# Designing a minibinder against an HK97 gp10 family phage protein

Target, an HK97 gp10 family phage protein: MYQIEIKGFAEFSRNLERAGGELEKKLNVAINKSISEISRNAKLKTPVRSGNLVKGYRTKYGNLEGVLANIVIYAPYVEYGTKRFSGRFYLKKGIELSMGKIESHFSKALDDVVVRISQL

Starting binder: EDLEERARRVFRRLFGDDEDADEKYRRFLKLKGPEELLEKVEKLLNKLDEVKEKGLKIFGDGEENEEIRRKFERRVDNVKKKIASRIEKFI

Predicted structure:
Amino acid sequence: MYQIEIKGFAEFSRNLERAGGELEKKLNVAINKSISEISRNAKLKTPVRSGNLVKGYRTKYGNLEGVLANIVIYAPYVEYGTKRFSGRFYLKKGIELSMGKIESHFSKALDDVVVRISQL
Amino acid sequence: EDLEERARRVFRRLFGDDEDADEKYRRFLKLKGPEELLEKVEKLLNKLDEVKEKGLKIFGDGEENEEIRRKFERRVDNVKKKIASRIEKFI
Repeated sequence: MYQIEIKGFAEFSRNLERAGGELEKKLNVAINKSISEISRNAKLKTPVRSGNLVKGYRTKYGNLEGVLANIVIYAPYVEYGTKRFSGRFYLKKGIELSMGKIESHFSKALDDVVVRISQL
Repeated sequence: EDLEERARRVFRRLFGDDEDADEKYRRFLKLKGPEELLEKVEKLLNKLDEVKEKGLKIFGDGEENEEIRRKFERRVDNVKKKIASRIEKFI
């Protein structure tokens, strides 16, 4: 049986498993920051006339997942409009304003994992 | 699935379907205890695929997001390239 023993092979294997866990953690943080950015920008664009709409935002997080929703029952009509008025698209605008920072948060997380793998 | 087939599949994911990938997996199999490392690599690659898929859904496929989408894909690919580079040092 011809097998070559190389220093650090087992250590590299263990560190790869750690890097996978770190990737999940850092991406979940990036998702959290991204949802917060969208929420902040969407609230800035949300019509304040009733005051009720801006209070309707809810967030929900899972592993590698985040959701921002507005639970006010008339929120879709304000976003998309009706036959009687043009849509305000406050959520769409909030998302668009956030795209650069969302990409930045994800890139930071991925770059950190590259650094971790480089040290293995 | 036997170790050789698994190694070939994983190395083609890392290095592409070119001739170098086949040579590299064969050298890798000569290492002592390659199965554990191969398992860890495959798990991380699967996670990277999930991350890429979910990220592309976030950024969408519209022209207005093309540059952001490209940057994201490049960053995911950089992680994969780093894994490949580190493995090459052992083989």

Nothing was measured in the laboratory, so every structure and outcome below is a computed prediction.

Trial 1. Predicted affinity for the Val76Trp + Asn78Gln + Phe90Ile variant fell sharply. In the parent sequence, Phe90 on the binder's fourth helix rested against target Gly8, Phe9 and Phe12, while Val76 and Asn78 only grazed target Leu110 and Val114. The variant could not be placed reliably on the target. Losing an aromatic partner for the two phenylalanines may have mattered, as may the bulk of tryptophan. The parent was kept.

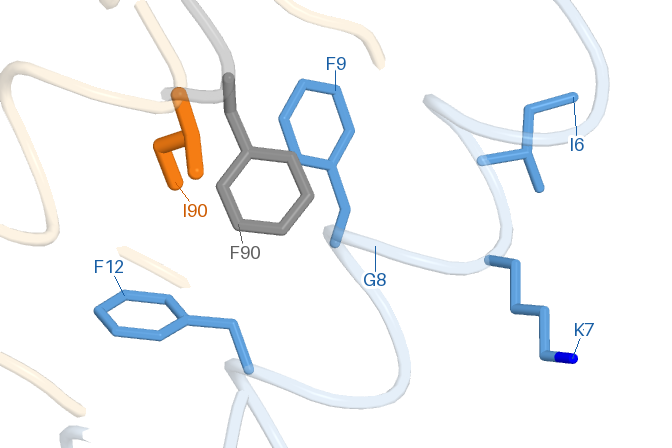
Phe90Ile beside target Ile6, Lys7, Gly8, Phe9 and Phe12, with the old side chain gray, the new one orange and target residues blue. In every panel, a dashed line is a polar contact in that particular model; only those that persist from model to model count as bonds in the text.

Trial 2. The Gly33Glu variant's modelled binding paralleled that of the parent sequence. Gly33, in a binder loop, had brushed target Phe9, and the glutamate found no lasting partner. Binder Phe28 also left Phe9, which suggests that neither contact contributed much. The replacement was not retained.

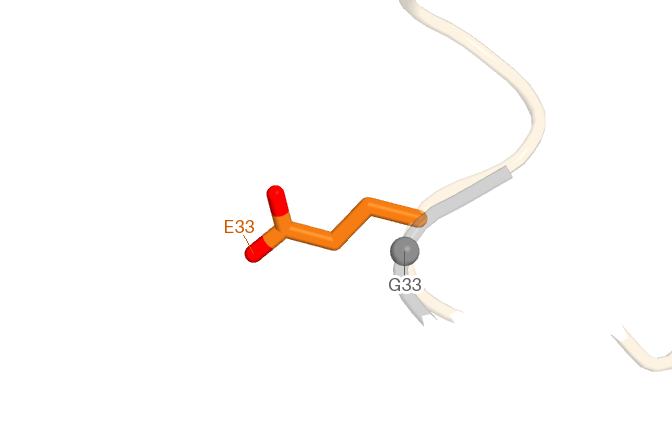
Gly33Glu, with no target residue near enough to be drawn.

Trial 3. With Phe28Ala + Leu44Val + Lys82Tyr, the design was predicted to be a much looser binder than the parent sequence. Phe28 had lain against target Phe9, and Leu44, on the third helix, had lightly touched target Leu16, Gly20, Leu23 and Ile117. Lys82 had run along target Val114, Ile117 and Ser118, hydrogen bonding to the serine. No dependable complex emerged, so the cost could not be divided between two shrunken nonpolar side chains and the lost lysine. All three replacements were discarded.

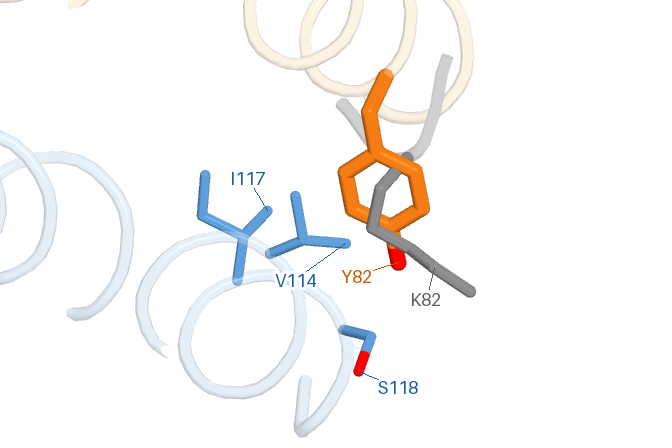
Lys82Tyr with target Val114, Ile117 and Ser118.

Trial 4. Predicted affinity for the Glu36Ser variant stayed about the same. Both side chains, on the third helix, made only glancing contact with target Ser13. Neither length nor charge seemed important at this peripheral position, and the parent sequence stood.

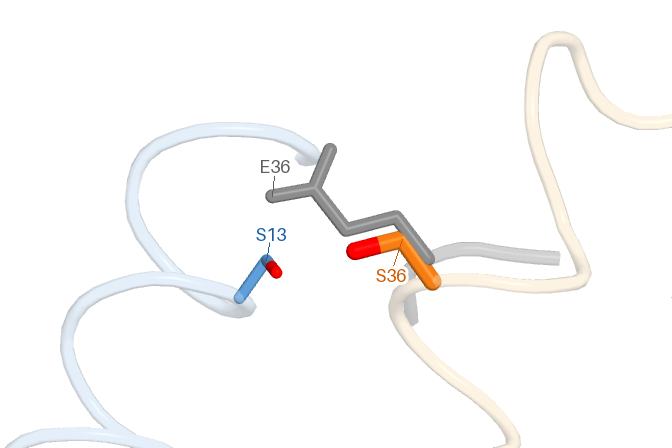
Glu36Ser next to target Ser13.

Trial 5. The Val79Ala variant underperformed the parent sequence in predicted binding. Val79, on the fourth helix, had fitted against target Leu110 and Val114, whereas alanine scarcely reached Val114. Binder Lys82 also lost its hydrogen bond to target Ser118, although binder Leu44 gained contact with target Ile117. Removing two methyl groups probably left this hydrophobic surface poorly covered. Valine was kept.

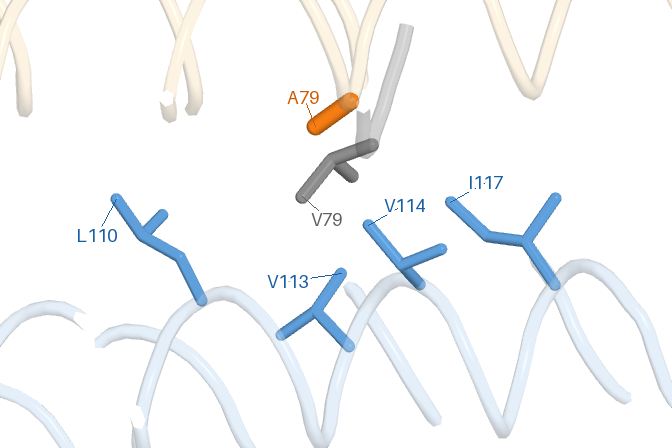
Val79Ala facing target Leu110, Val113, Val114 and Ile117.

Trial 6. Leu37Trp + Leu48Arg + Arg86Gln gave what was expected to be a looser binder than the parent sequence. At position 37, tryptophan kept leucine's contacts with target Phe9 and Phe12 but not Ser13. Arg48 hardly met target Leu23, against which Leu48 had packed. Gln86 still touched target Phe12 but lacked arginine's packing and backbone hydrogen bond with target Leu120. Each position gave something up, so none could be singled out, and the set was dropped.

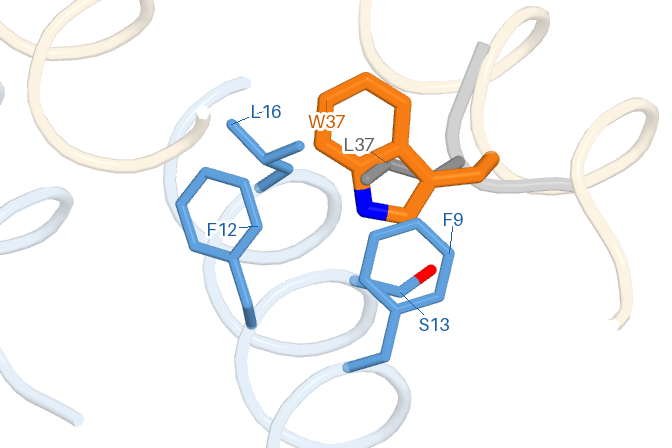
Leu37Trp among target Phe9, Phe12, Ser13 and Leu16.

Trial 7. Predicted affinity for the Val41Phe + Leu44Trp + Ile87Lys variant dropped steeply. Val41 and Leu44 had both lightly touched target Leu16, and Ile87 had packed against target Phe12. The variant had no trustworthy placement from which to read new contacts. Two large rings may have crowded the third helix, and a charged lysine would be a poor substitute on a nonpolar surface. The parent sequence remained.

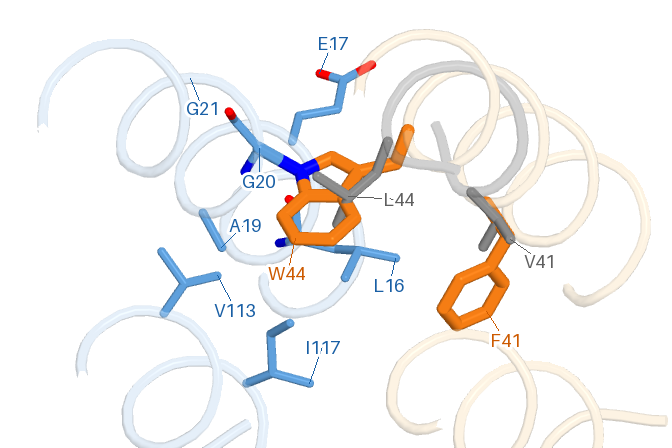
Leu44Trp and Val41Phe near target Leu16, Glu17, Ala19, Gly20, Gly21, Val113 and Ile117.

Trial 8. The Lys32Leu + Glu36Ser + Val41Phe variant's computed binding fell far short of the parent sequence. Leu32 grazed target Phe9 as lysine had, and Ser36 had no stable contact. Phe41 packed against target Phe12 and Leu16, more than valine had managed, but the binder shifted and its Phe28 left Phe9. Since Glu36Ser alone had been neutral, suspicion fell on the other two replacements, with the ring possibly wedging the surfaces out of position. None was kept.

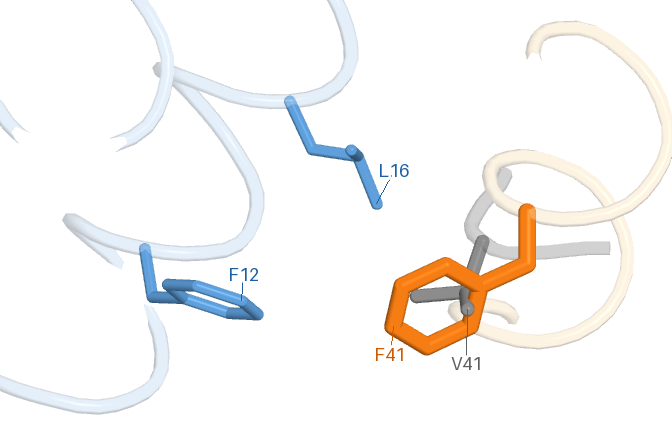
Val41Phe with target Phe12 and Leu16.

Trial 9. With Leu37Phe + Glu50Asp + Ile68Val, the design was predicted to bind about as tightly as the parent sequence. Phe37 held target Phe9 and Phe12 but gave up Ser13. Asp50, like glutamate, just reached target Leu64. On the fourth helix, Val68 kept isoleucine's contact with target Glu103 but lost Met99. Gains and losses may have cancelled, and the parent was unchanged.

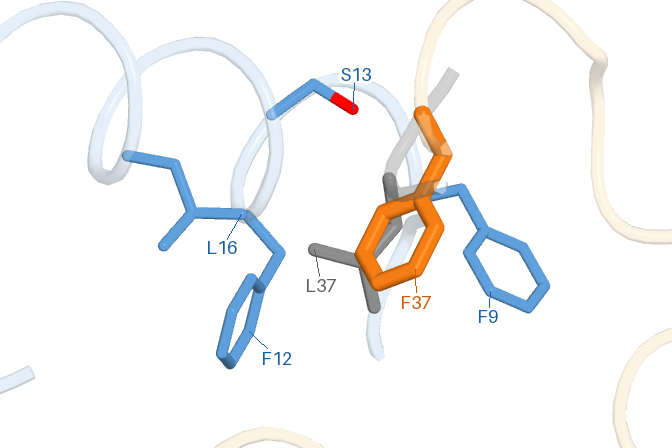
Leu37Phe beside target Phe9, Phe12, Ser13 and Leu16.

Trial 10. Predicted affinity for the Leu37Phe variant went up. The ring again traded leucine's Ser13 contact away while packing on target Phe9 and Phe12. Binder Pro34, Val76 and Arg86 gained contacts with target Phe9, Leu110 and Ile117, respectively, though binder Lys82 lost its hydrogen bond to target Ser118. Phenylalanine probably fitted this aromatic patch better, and the result implied that Glu50Asp, Ile68Val or both had masked the benefit in trial 9. This variant became the parent sequence.

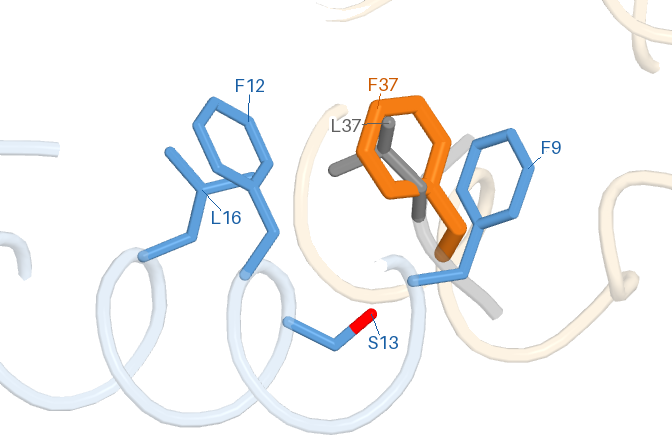
Leu37Phe on its own, with target Phe9, Phe12, Ser13 and Leu16.

Trial 11. The Arg86Glu variant greatly underperformed the parent sequence in modelled binding. Arg86 had lain along target Ile117, Ser118 and Leu120 and hydrogen bonded to the Leu120 backbone. Glutamate touched only target Phe12, as glutamine had in trial 6. Binder Arg75 also lost a salt bridge to target Glu103, and new contacts from binder Phe37 and Lys40 did not compensate. Reaching the end of the target chain appeared to need a long, positively charged hydrogen bond donor. Arginine was retained.

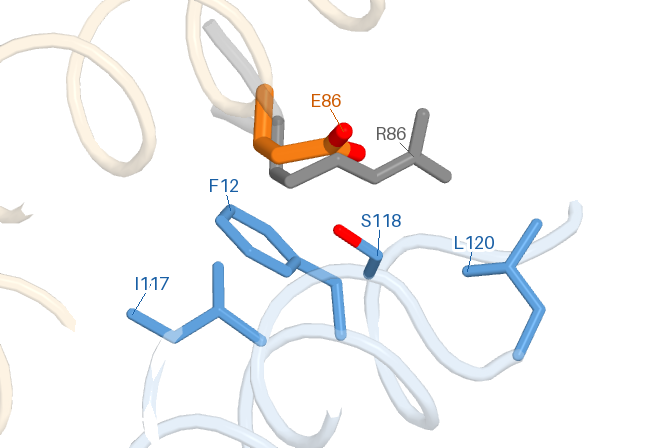
Arg86Glu with target Phe12, Ile117, Ser118 and Leu120.

Trial 12. Leu31Met + Phe72Met + Arg75Ala gave a predicted tighter binder than the parent sequence. Met31, in a loop, added target Ile6 to leucine's contact with Phe9. Met72 kept target Phe106 but released Leu110. Ala75 merely brushed Leu110, surrendering arginine's salt bridges to target Glu103 and Asp111 and its hydrogen bond to Ser107. The binder shifted, and its Lys30 and Lys32 formed backbone hydrogen bonds with target Ile4. Less bulk on the fourth helix may have allowed a better overall fit, but no replacement was tested alone. All three entered the parent sequence.

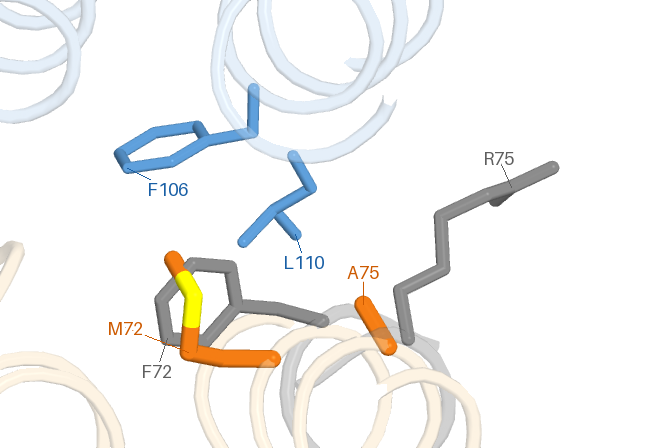
Arg75Ala and Phe72Met with target Phe106 and Leu110, the old binder laid onto the new pose.

Trial 13. Predicted affinity for the Val41Ala + Val51Ala + Gly55Ala variant declined sharply. Val41 had by now packed against target Leu16, which alanine scarcely touched, while Ala51 preserved valine's contact with target Leu27. Gly55, just before the binder's strand, had made backbone hydrogen bonds with target Leu64 and Gly66, whereas Ala55 lay against target Phe106. The binder moved and lost its backbone pairing with target Ile4. Thinner packing, the loss of glycine's flexibility or both could have been responsible. The parent sequence stayed.

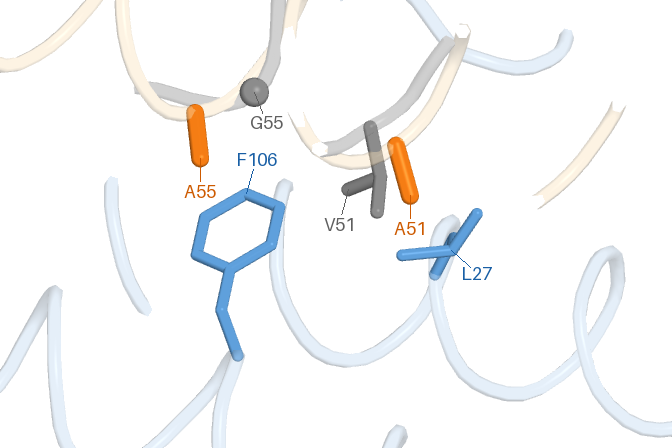
Gly55Ala and Val51Ala with target Leu27 and Phe106, the old binder laid onto the new pose.

Trial 14. The Val41Leu + Gly55Lys + Phe59Tyr variant's expected binding lagged far behind that of the parent sequence. Leu41 made only slight contact with target Leu16, and Lys55 lost glycine's backbone hydrogen bonds without finding another partner. Tyr59, just after the strand, kept phenylalanine's backbone hydrogen bond to target Leu68 and its packing on Ala69. As in trial 13, position 55 seemed unable to carry a side chain and keep its pairing, although Val41 had changed both times too. The set was rejected.

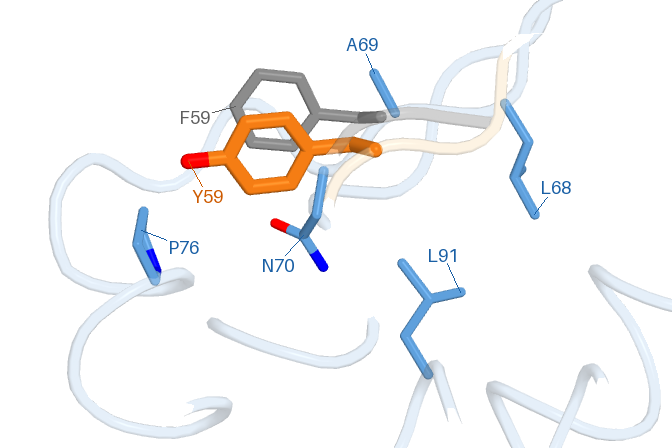
Phe59Tyr near target Leu68, Ala69, Asn70, Pro76 and Leu91.

Trial 15. With Lys30Gly + Phe59Leu + Lys71Ser, the design was predicted to be a looser binder than the parent sequence. The backbone hydrogen bonds from binder positions 30 and 32 to target Ile4 disappeared, perhaps because glycine made that segment more mobile. Leu59 kept phenylalanine's contacts and added target Val67. Ser71 hydrogen bonded to target Glu103, but lacked lysine's salt bridge there and its packing on target Met99. Positions 30 and 71 were thus the likelier causes, and the parent was kept.

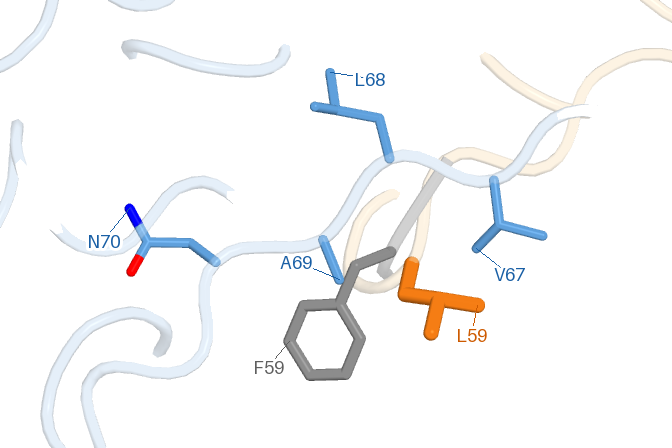
Phe59Leu with target Val67, Leu68, Ala69 and Asn70.

Trial 16. Predicted affinity for the Leu48Met variant went down. Leu48, on the third helix, had packed against target Leu23, whereas methionine lay against target Leu110. Binder Lys47 lost contact with target Glu24, and binder Val79 with target Val113, although binder Lys82 gained a salt bridge to target Asp111. Arginine had also weakened the Leu23 contact in trial 6, suggesting that branched leucine suited this site better than a long, flexible chain. Leucine was retained.

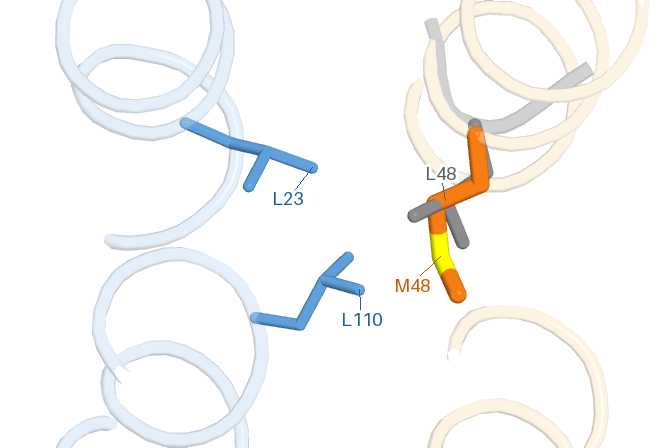
Leu48Met with target Leu23 and Leu110.

The best design was the parent sequence established in trial 12, carrying Leu31Met + Leu37Phe + Phe72Met + Arg75Ala. It had a confidently modelled interface and was predicted to bind far better than the starting design.

Final binder: EDLEERARRVFRRLFGDDEDADEKYRRFLKMKGPEEFLEKVEKLLNKLDEVKEKGLKIFGDGEENEEIRRKMERAVDNVKKKIASRIEKFI

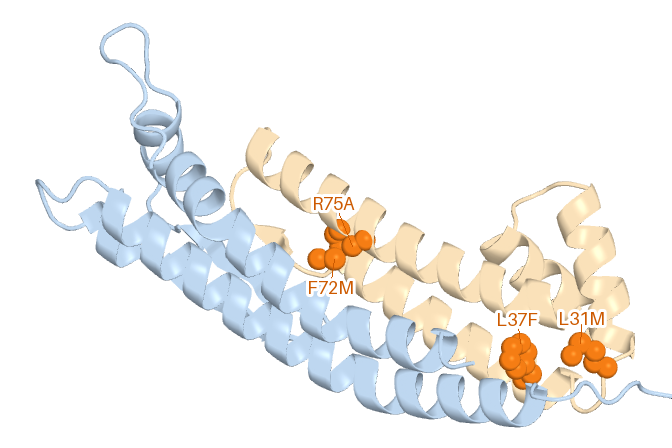
The whole final complex, with the target pale blue, the binder pale orange and side chains that differ from the start as orange spheres.

The predictions favored a binder that covered the target's hydrophobic surfaces with closely fitted side chains. Target Phe9 and Phe12 were best met by phenylalanine at binder position 37, supported by Met31, Ile87 and Phe90. Target Leu16, Leu23 and Leu27 took the mid-sized aliphatic residues Val41, Leu44, Leu48 and Val51, while Val79 covered target Leu110 and Val113. Of these, only positions 37, 48 and 79 were varied alone. Met72 and Ala75 were favored as a set with Met31.

Around this core, the final model paired the binder's backbone with target Ile4 through Lys30 and Lys32, and with target Leu64, Gly66 and Leu68 through Gly55, Lys57 and Phe59. Binder Leu56 and Ile58 added nonpolar packing beside that strand. Long basic side chains suited the edges, with Arg86 hydrogen bonding to the backbone near the target's end and Lys40 and Lys71 pairing with target Glu17 and Glu103.

The predictions argued most directly against an acid at binder position 86, alanine at 79 and methionine at 48. Less directly, they argued against resizing Val41 or Leu44 and against adding a side chain at Gly55, since those replacements always came with others.